# Fitting a nanobody to an Arsenophonus helix-turn-helix regulator

A phenylalanine on one of the target's helices sits at the heart of this site, with hydrophobic side chains from our nanobody gathered around it. The target is a helix-turn-helix transcriptional regulator from Arsenophonus, possibly just one domain of it.

Here is the target: MNFKNSNNEQYKVTNDLELMPKLSPRELQILKMHCAGFTRCDIALKLNISVRTVDTHLINATKKYELDTFSQLKSMFIFKFLNVNRGLN

And here is the starting nanobody: QVQLVESGGALVQPGGSLRLSCAASGFTFGLIIMRWYRQAPGKEREWVAGILTSFGLTSYEDSVKGRFTISRDDARNTVYLQMNSLKPEDTAVYYCAALELSVFSPTERYLYWGQGTQVTVSS

Computed backbone of the complex, before any changes:
């Protein structure tokens, strides 16, 4: 809670891992970067890892949710994010 | 700093239409959902609609489906709520909210609120 009485208060909301609880923090980070439009090469450079390692993380993340394709995992994440904490009630 | 400014609230008759605007500024790189919430007197704030801005994907609370439409203006960084077939039970203060998911932190999300704009539907 911000005590400065601002009309546009900023709140830190809880852990993103609750959206995708089966994923490691690194897997979730890579998934988020991909959803935000980073290429596999950009992700690899930013995280100082190889593109092959990025791909391995995406494959492993897809397997953890027992999905056939990364596109399915991405769609599932996007839907969960769109609807996260919408109720507040 | 992130700022959200709502406008467009008014007094309208039942069956009327109204468009709310939410001008957004100050976002950092990340995944952004823009949402509308409303709070009627004596009630808790409730979610109305949301849009994932980079994908244009929308969702709606059941009671407003088919009557309300959330949209964005790519050029103005502004989100709209078009409200048609308004009913007295739609009377509330409407709040714009933004949920930012940081791509550089695995654990952080930020929720920002506007000041609210009053919508009154009365005969």
């Amino acid at each position: 809670m911000n005590f400065k009485n601002s009309n546009n208060e900023q709140y830190k909301v809880t852990n993103d891992l609750e959206l995708m609880p089966k994923l490691s923090p690194r897997e979730l980070q890579i998934l988020k970067m991909h959803c935000a439009g980073f290429t596999r090469c950009d992700i690899a450079l930013k995280l100082n890892i190889s593109v092959r390692t990025v791909d391995t993380h995406l494959i492993n993340a897809t397997k953890k949710y027992e999905l056939d394709t990364f596109s399915q995992l991405k769609s599932m994440f996007i839907f969960k994010f769109l609807n996260v904490n919408r109720g507040l009630n | 700093q992130v700022q959200l400014v709502e406008s467009g609230g008014a007094l309208v008759q039942p069956g009327g239409s109204l468009r709310l605007s939410c001008a957004a500024s100050g976002f950092t790189f990340g995944l952004i959902i823009m949402r509308w919430y409303r709070q009627a007197p004596g009630k808790e704030r409730e979610w109305v609609a949301g849009i994932l801005t980079s994908f244009g994907l929308t969702s709606y609370e059941d009671s407003v489906k088919g009557r309300f439409t959330i949209s964005r203006d790519d050029a103005r960084n502004t989100v709209y709520l078009q409200m048609n077939s308004l009913k007295p039970e739609d009377t509330a203060v409407y709040y714009c909210a933004a949920l930012e998911l940081s791509v550089f932190s695995p654990t952080e999300r930020y929720l920002y609120w506007g000041q609210g704009t009053q919508v009154t539907v009365s005969s």

Every structure and outcome we discuss is computed, so treat the effects as plausible predictions that no experiment has checked. Numbering runs sequentially along each chain, without an antibody scheme.

That phenylalanine is the target's F81, and the binder meets it with L31 and I33 from CDR1, L52 from CDR2, and L99 and L101 from CDR3. Each design is built on the best one so far, which we call the reference, and compared with it.

## L101I and T107D

We begin in CDR3 with L101I and T107D, and the modelled interaction stays about the same. Isoleucine, branched closer to the backbone, keeps the target's K32 and F81 but lets go of D16 and F77. Aspartate gives up threonine's contact with target N15. Those contacts seem dispensable here, and the start remains our reference.

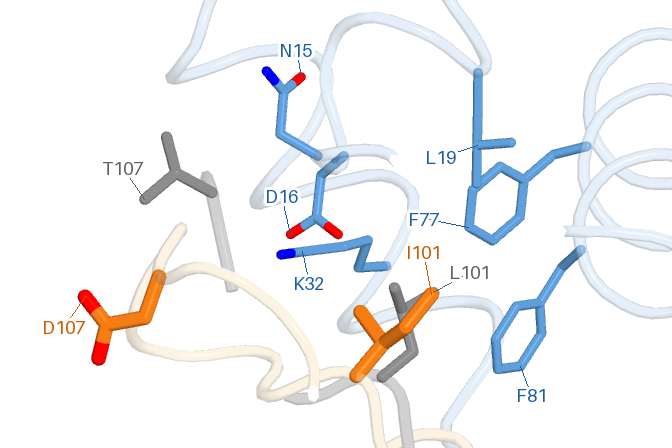
L101I and T107D near target N15, K32, F77 and F81, with old side chains gray, new ones orange and target residues blue. Only one of the repeated predictions is pictured each time, with dashes for its possible hydrogen bonds; the text follows the consensus of the predictions, so the two can differ.

## R35Y and S59D

With R35Y and S59D, the modelled interaction gets weaker. In CDR1, R35 normally hydrogen-bonds to the target backbone at L82 and V84, while S59 in CDR2 rests against L82. This design cannot be placed reliably, so we can only suspect lost hydrogen bonds or an unwelcome charge beside leucine.

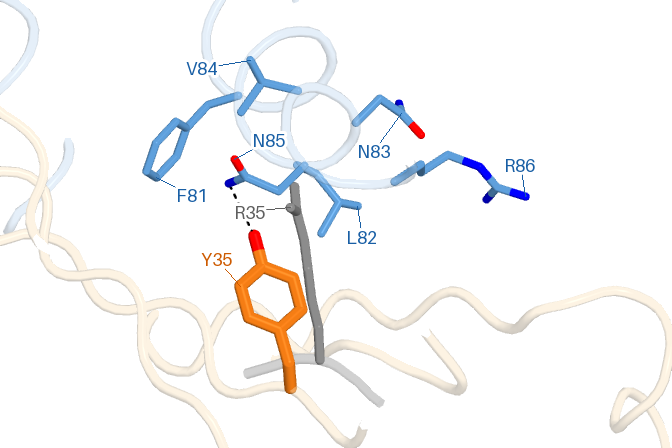
R35Y beside the target stretch from F81 to R86.

## L101I and F104R

Pairing L101I with F104R weakens the modelled interaction. At the binder's position 104, phenylalanine lies against target F38 and K46, whereas arginine only grazes Q29. Since L101I is tolerated in our first design, arginine is the likelier cause, perhaps because it brings positive charge toward a lysine.

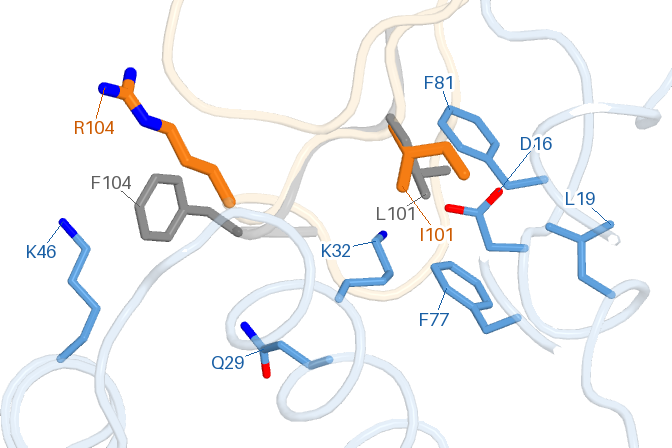
L101I and F104R with target Q29, K32, K46 and F81.

## I33L and F55Y

Next come I33L and F55Y, and the modelled interaction gets stronger. Leucine in CDR1 touches the same target residues as isoleucine, F81 and L82. Tyrosine in CDR2 stays against target I78, and its hydroxyl adds a hydrogen bond to the backbone of C35. Either a better fit or that bond could be responsible. Both changes go into the new reference.

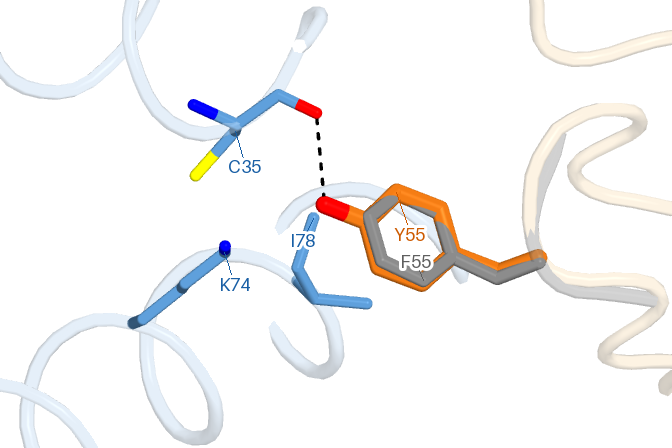
F55Y with target C35, K74 and I78.

## L33V and Y110H

L33V and Y110H leave the modelled interaction essentially level. The smaller valine still reaches target F81 and L82. In CDR3, histidine loses tyrosine's contacts with target F3 and V13 and merely brushes K12, suggesting that little depends on this ring. We keep the reference.

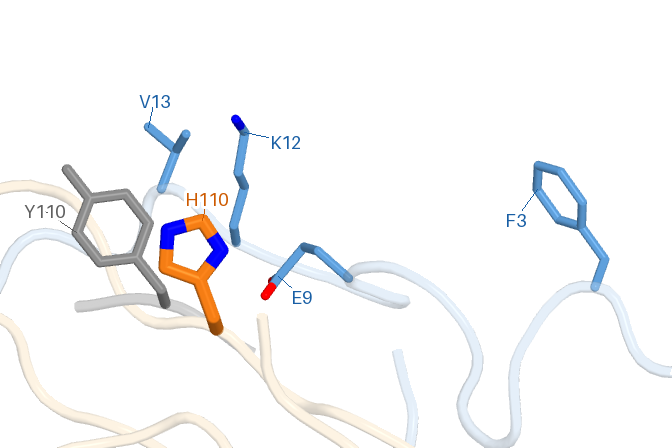
Y110H with target F3, E9, K12 and V13.

## V103I and L111A

After V103I and L111A, both in CDR3, the modelled interaction is much as before. Isoleucine preserves valine's contacts with target M33 and F38 and its backbone hydrogen bond to Q29. Alanine loses leucine's contact with target L88 but pairs its backbone with that of Y11, which requires no large side chain. Neither change is kept.

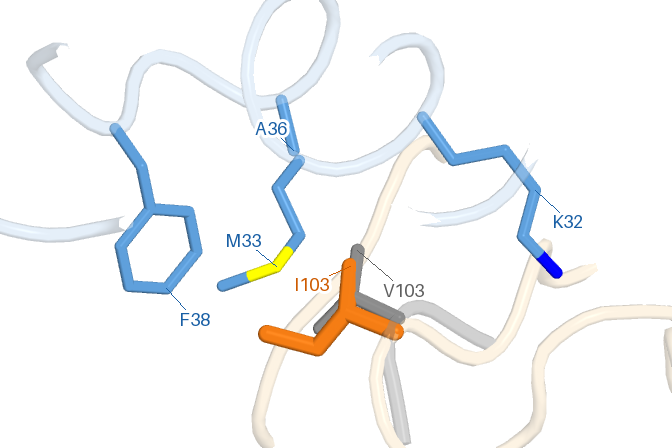
V103I with target K32, M33, A36 and F38.

## L33S and L52F

Now take L33S with L52F: the modelled interaction becomes far weaker. In the reference, these two leucines together cover the target's I78, F81 and L82. No dependable binding arrangement emerges for the new design. Serine may be too small and polar for that greasy surface, phenylalanine may crowd it, or both.

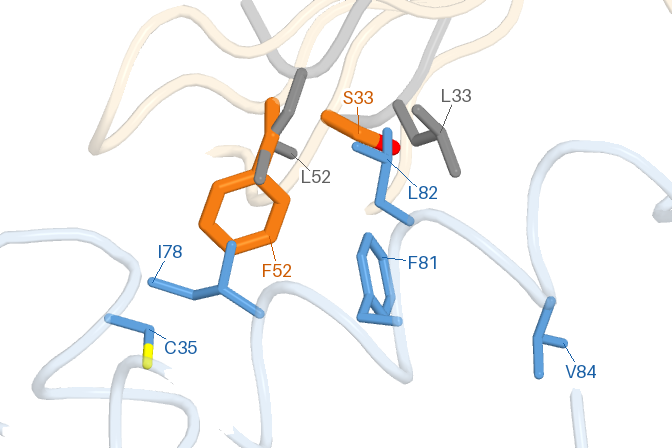
L52F and L33S with target I78, F81 and L82.

## G30W and E108G

G30W and E108G make no real difference to the modelled interaction. In CDR1, tryptophan reaches target F38, where glycine only skims A36. In CDR3, removing glutamate exchanges contact with target V13 for faint touches on D16 and K32. The effects may be small or may cancel, and the reference stands.

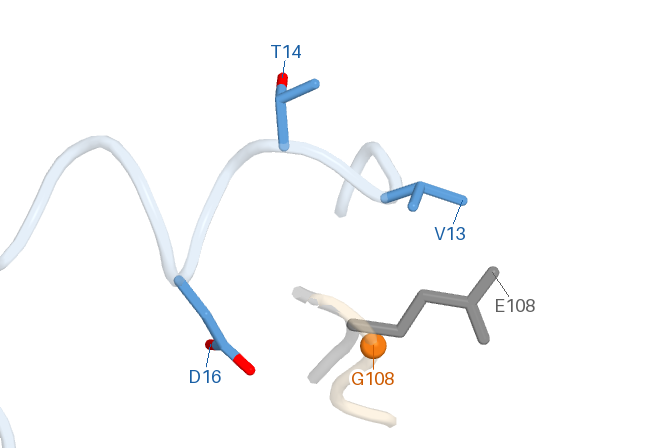
E108G with target V13, T14 and D16.

## L33F and L99I

When we make L33F and L99I, the modelled interaction weakens sharply. Phenylalanine still meets target F81 and L82, while isoleucine keeps F81 but loses L88. The binder's framework residue Y37 also moves its hydrogen bond from the backbone of target R86 to that of N85. Crowding by the larger ring is plausible, but the contacts alone do not explain so large a loss.

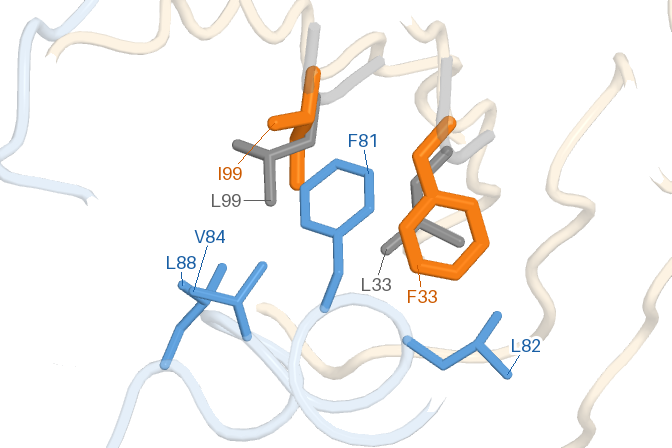
L33F and L99I with target F81, L82, V84 and L88.

## L31I and L33V

With L31I and L33V in CDR1, the modelled interaction holds steady. Isoleucine retains the target's C35, A36 and F81, and valine again retains F81 and L82. This patch appears to accept modest exchanges among aliphatic side chains, though we carry neither forward.

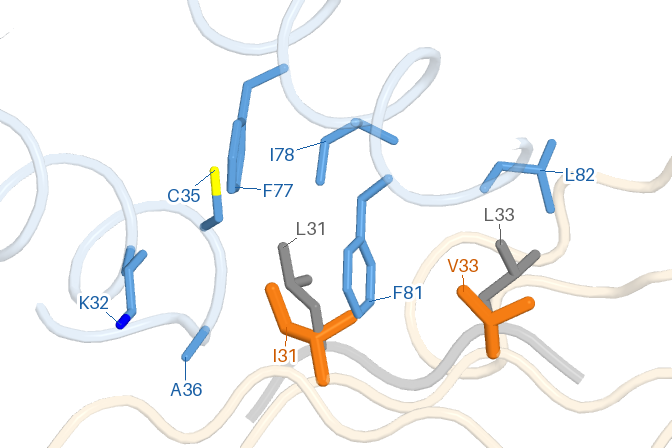
L31I and L33V with target C35, A36, F81 and L82.

## L52W and Y112L

L52W and Y112L make the modelled interaction much weaker. The reference sets L52 against target I78 and F81, and Y112 of CDR3 against target Y11. The new contacts are too uncertain to read. Both designs with an aromatic residue at binder position 52 fare badly, hinting at limited room, although each carries a second change.

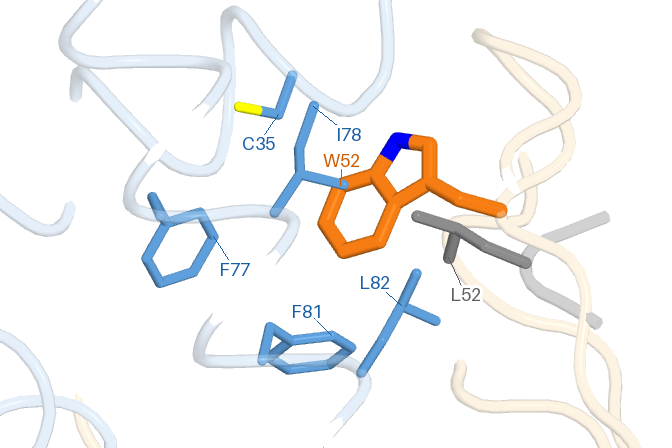
L52W with target C35, F77, I78, F81 and L82.

## L33W and S59N

Combine L33W with S59N, and the modelled interaction is far weaker. The binder's L33 nestles against target F81 and L82, while S59 hardly reaches L82. We have no trustworthy structure for the replacements, but bulky tryptophan at the central position is the stronger suspect.

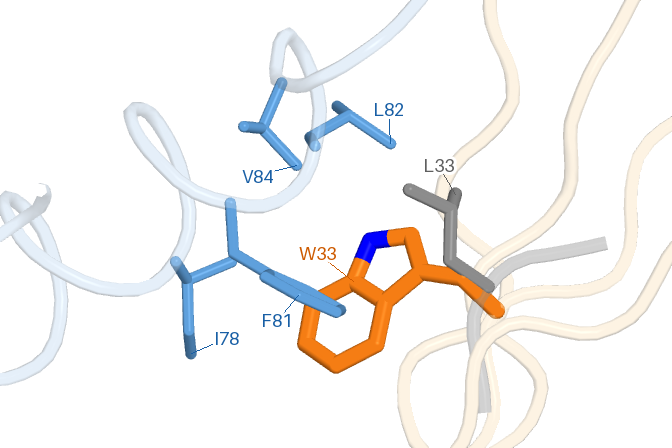
L33W with target I78, F81, L82 and V84.

## L33F and L111I

L33F returns alongside L111I, and the modelled interaction weakens greatly. The original leucines contact target F81 and L82, and L88, respectively; their replacements cannot be confidently located. Because binder position 111 tolerates even alanine, suspicion falls on 33, where every aromatic replacement accompanies a large loss.

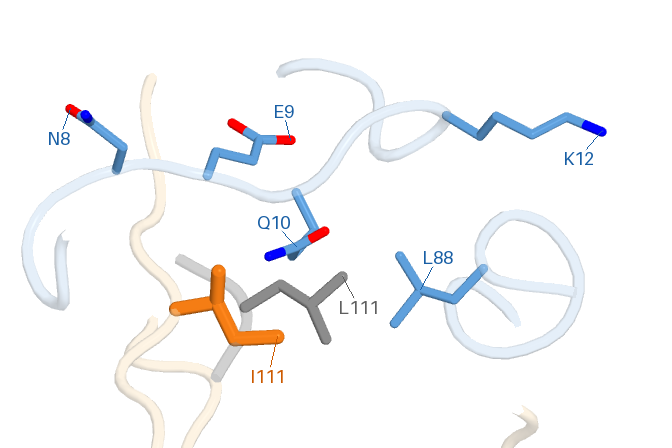
L111I with target Q10, K12 and L88.

## R35D and T58F

The design with R35D and T58F has a weaker modelled interaction. The binder's long arginine donates hydrogen bonds to the target backbone at L82, V84 and N85 and lies along R86. Aspartate bonds only to N85, and binder Y37 loses its bond to R86. Position 58 in CDR2 scarcely meets target L82 either way, so losing arginine probably matters more.

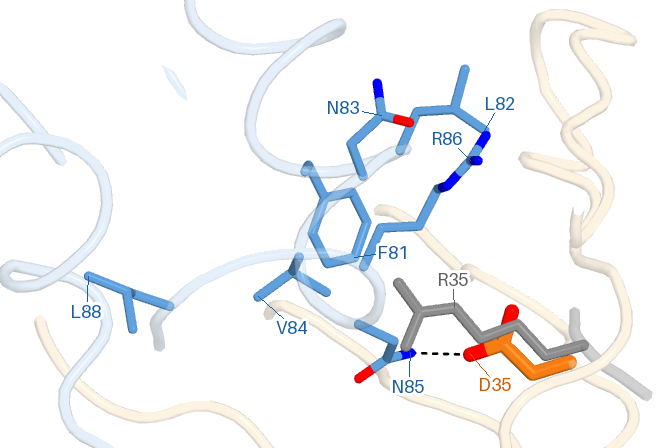
R35D with target L82, V84, N85 and R86.

## Y55H and Y110A

For Y55H with Y110A, the modelled interaction is about unchanged, and so we keep the reference. Histidine stays on target I78 without the hydrogen bond to C35. Alanine gives up target F3 and V13 for a glancing contact with Y11. Neither binder tyrosine looks essential.

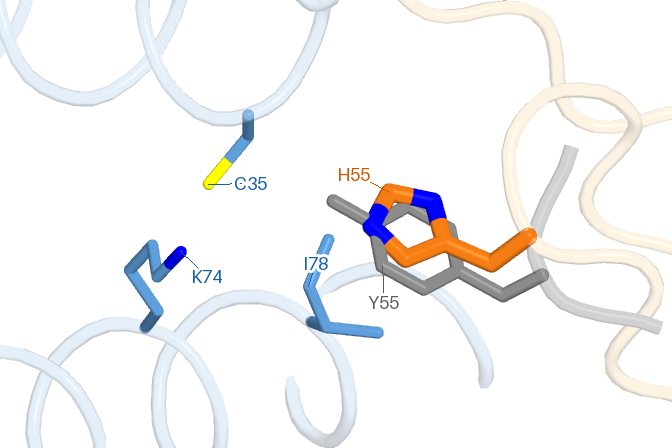
Y55H with target C35, K74 and I78.

## Y55F and S105T

Y55F and S105T also leave the modelled interaction about where it is, and neither is adopted. Phenylalanine rests on target K74 and I78 but cannot hydrogen-bond to C35, while threonine in CDR3 preserves serine's backbone bond to target K32. Since the tyrosine hydroxyl seems expendable, I33L may account for more of the earlier gain than F55Y.

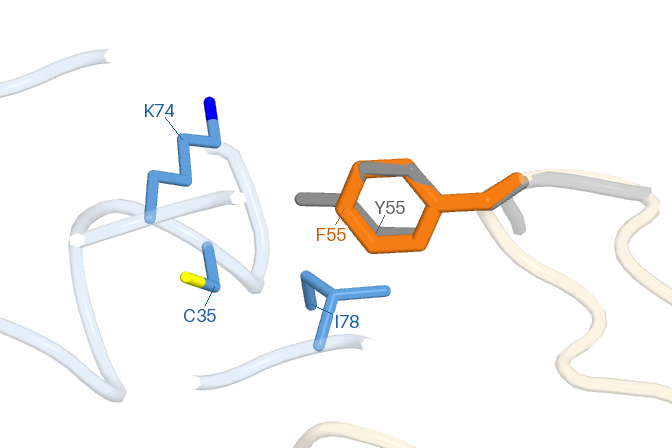
Y55F with target C35, K74 and I78.

## E108L and R109G

With the CDR3 neighbours changed by E108L and R109G, the modelled interaction grows stronger. The binder shifts its pose. Where glutamate touches target V13, leucine reaches a hydrophobic cluster of L19, F77, F81 and V84, also contacting T14 and D16 and pairing backbones with T14. Glycine surrenders arginine's salt bridge to target D16 and hydrogen bond to T14, but pairs backbones with V13.

Burying leucine probably helps, and glycine's flexibility may let the loop settle there, but no design separates the two. Both enter the reference.

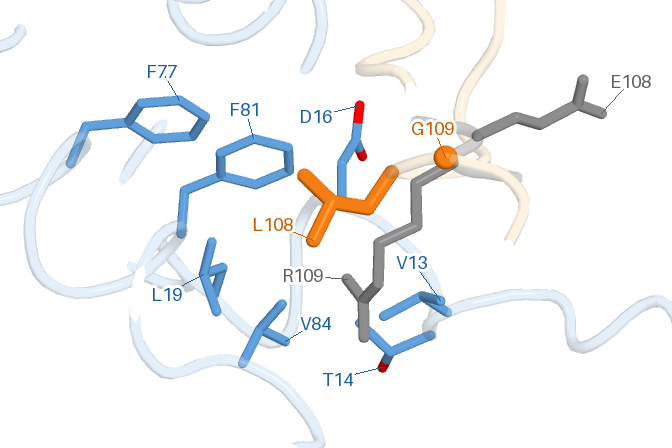
E108L and R109G with target V13, T14, D16, L19, F77, F81 and V84.

## L31F and L101V

L31F and L101V give a far weaker modelled interaction. Phenylalanine in CDR1 keeps target A36 and F81 and adds C35 and F77, while valine in CDR3 keeps K32 and F81 but loses F77. Isoleucine at 101 loses F77 without penalty in our first design, so that loss alone is a poor explanation. The added ring may crowd the site, or valine may be too short to fill its place.

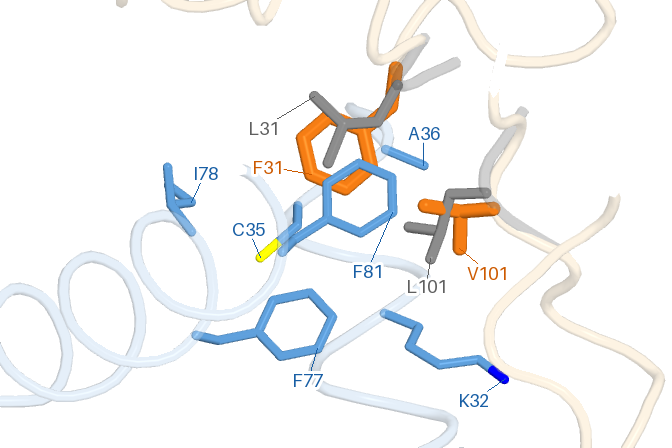
L31F and L101V with target K32, C35, A36, F77 and F81.

## I33L, F55Y, E108L and R109G together

The best design overall carries I33L, F55Y, E108L and R109G, and its modelled interaction is far stronger than that of the start.

Here is its sequence: QVQLVESGGALVQPGGSLRLSCAASGFTFGLILMRWYRQAPGKEREWVAGILTSYGLTSYEDSVKGRFTISRDDARNTVYLQMNSLKPEDTAVYYCAALELSVFSPTLGYLYWGQGTQVTVSS

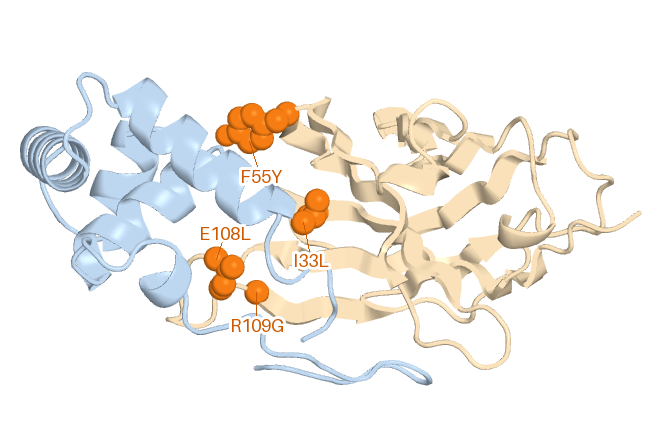
The whole final complex, with the target pale blue, the binder pale orange and side chains that differ from the start as orange spheres.

So what does this target want? The predictions favor medium-sized aliphatic side chains around its F81, supplied by leucines at binder positions 31, 33, 52, 99, 101 and 108, the last paired with glycine at 109. Valine at 33 and isoleucine at 31 or 101 can be tolerated. Designs with aromatic rings at 31, 33 or 52, or serine at 33, all fare badly, though each includes another change.

Around that core, the predictions favor arginine at binder position 35 to hydrogen-bond with the target backbone, phenylalanine over arginine at 104, and a CDR3 backbone that pairs with the target between Y11 and D16. Binder position 55 accepts several kinds of ring, and 110 and 111 can shrink to alanine. Explore at those forgiving positions, and avoid adding aromatic bulk or polarity around the target's F81.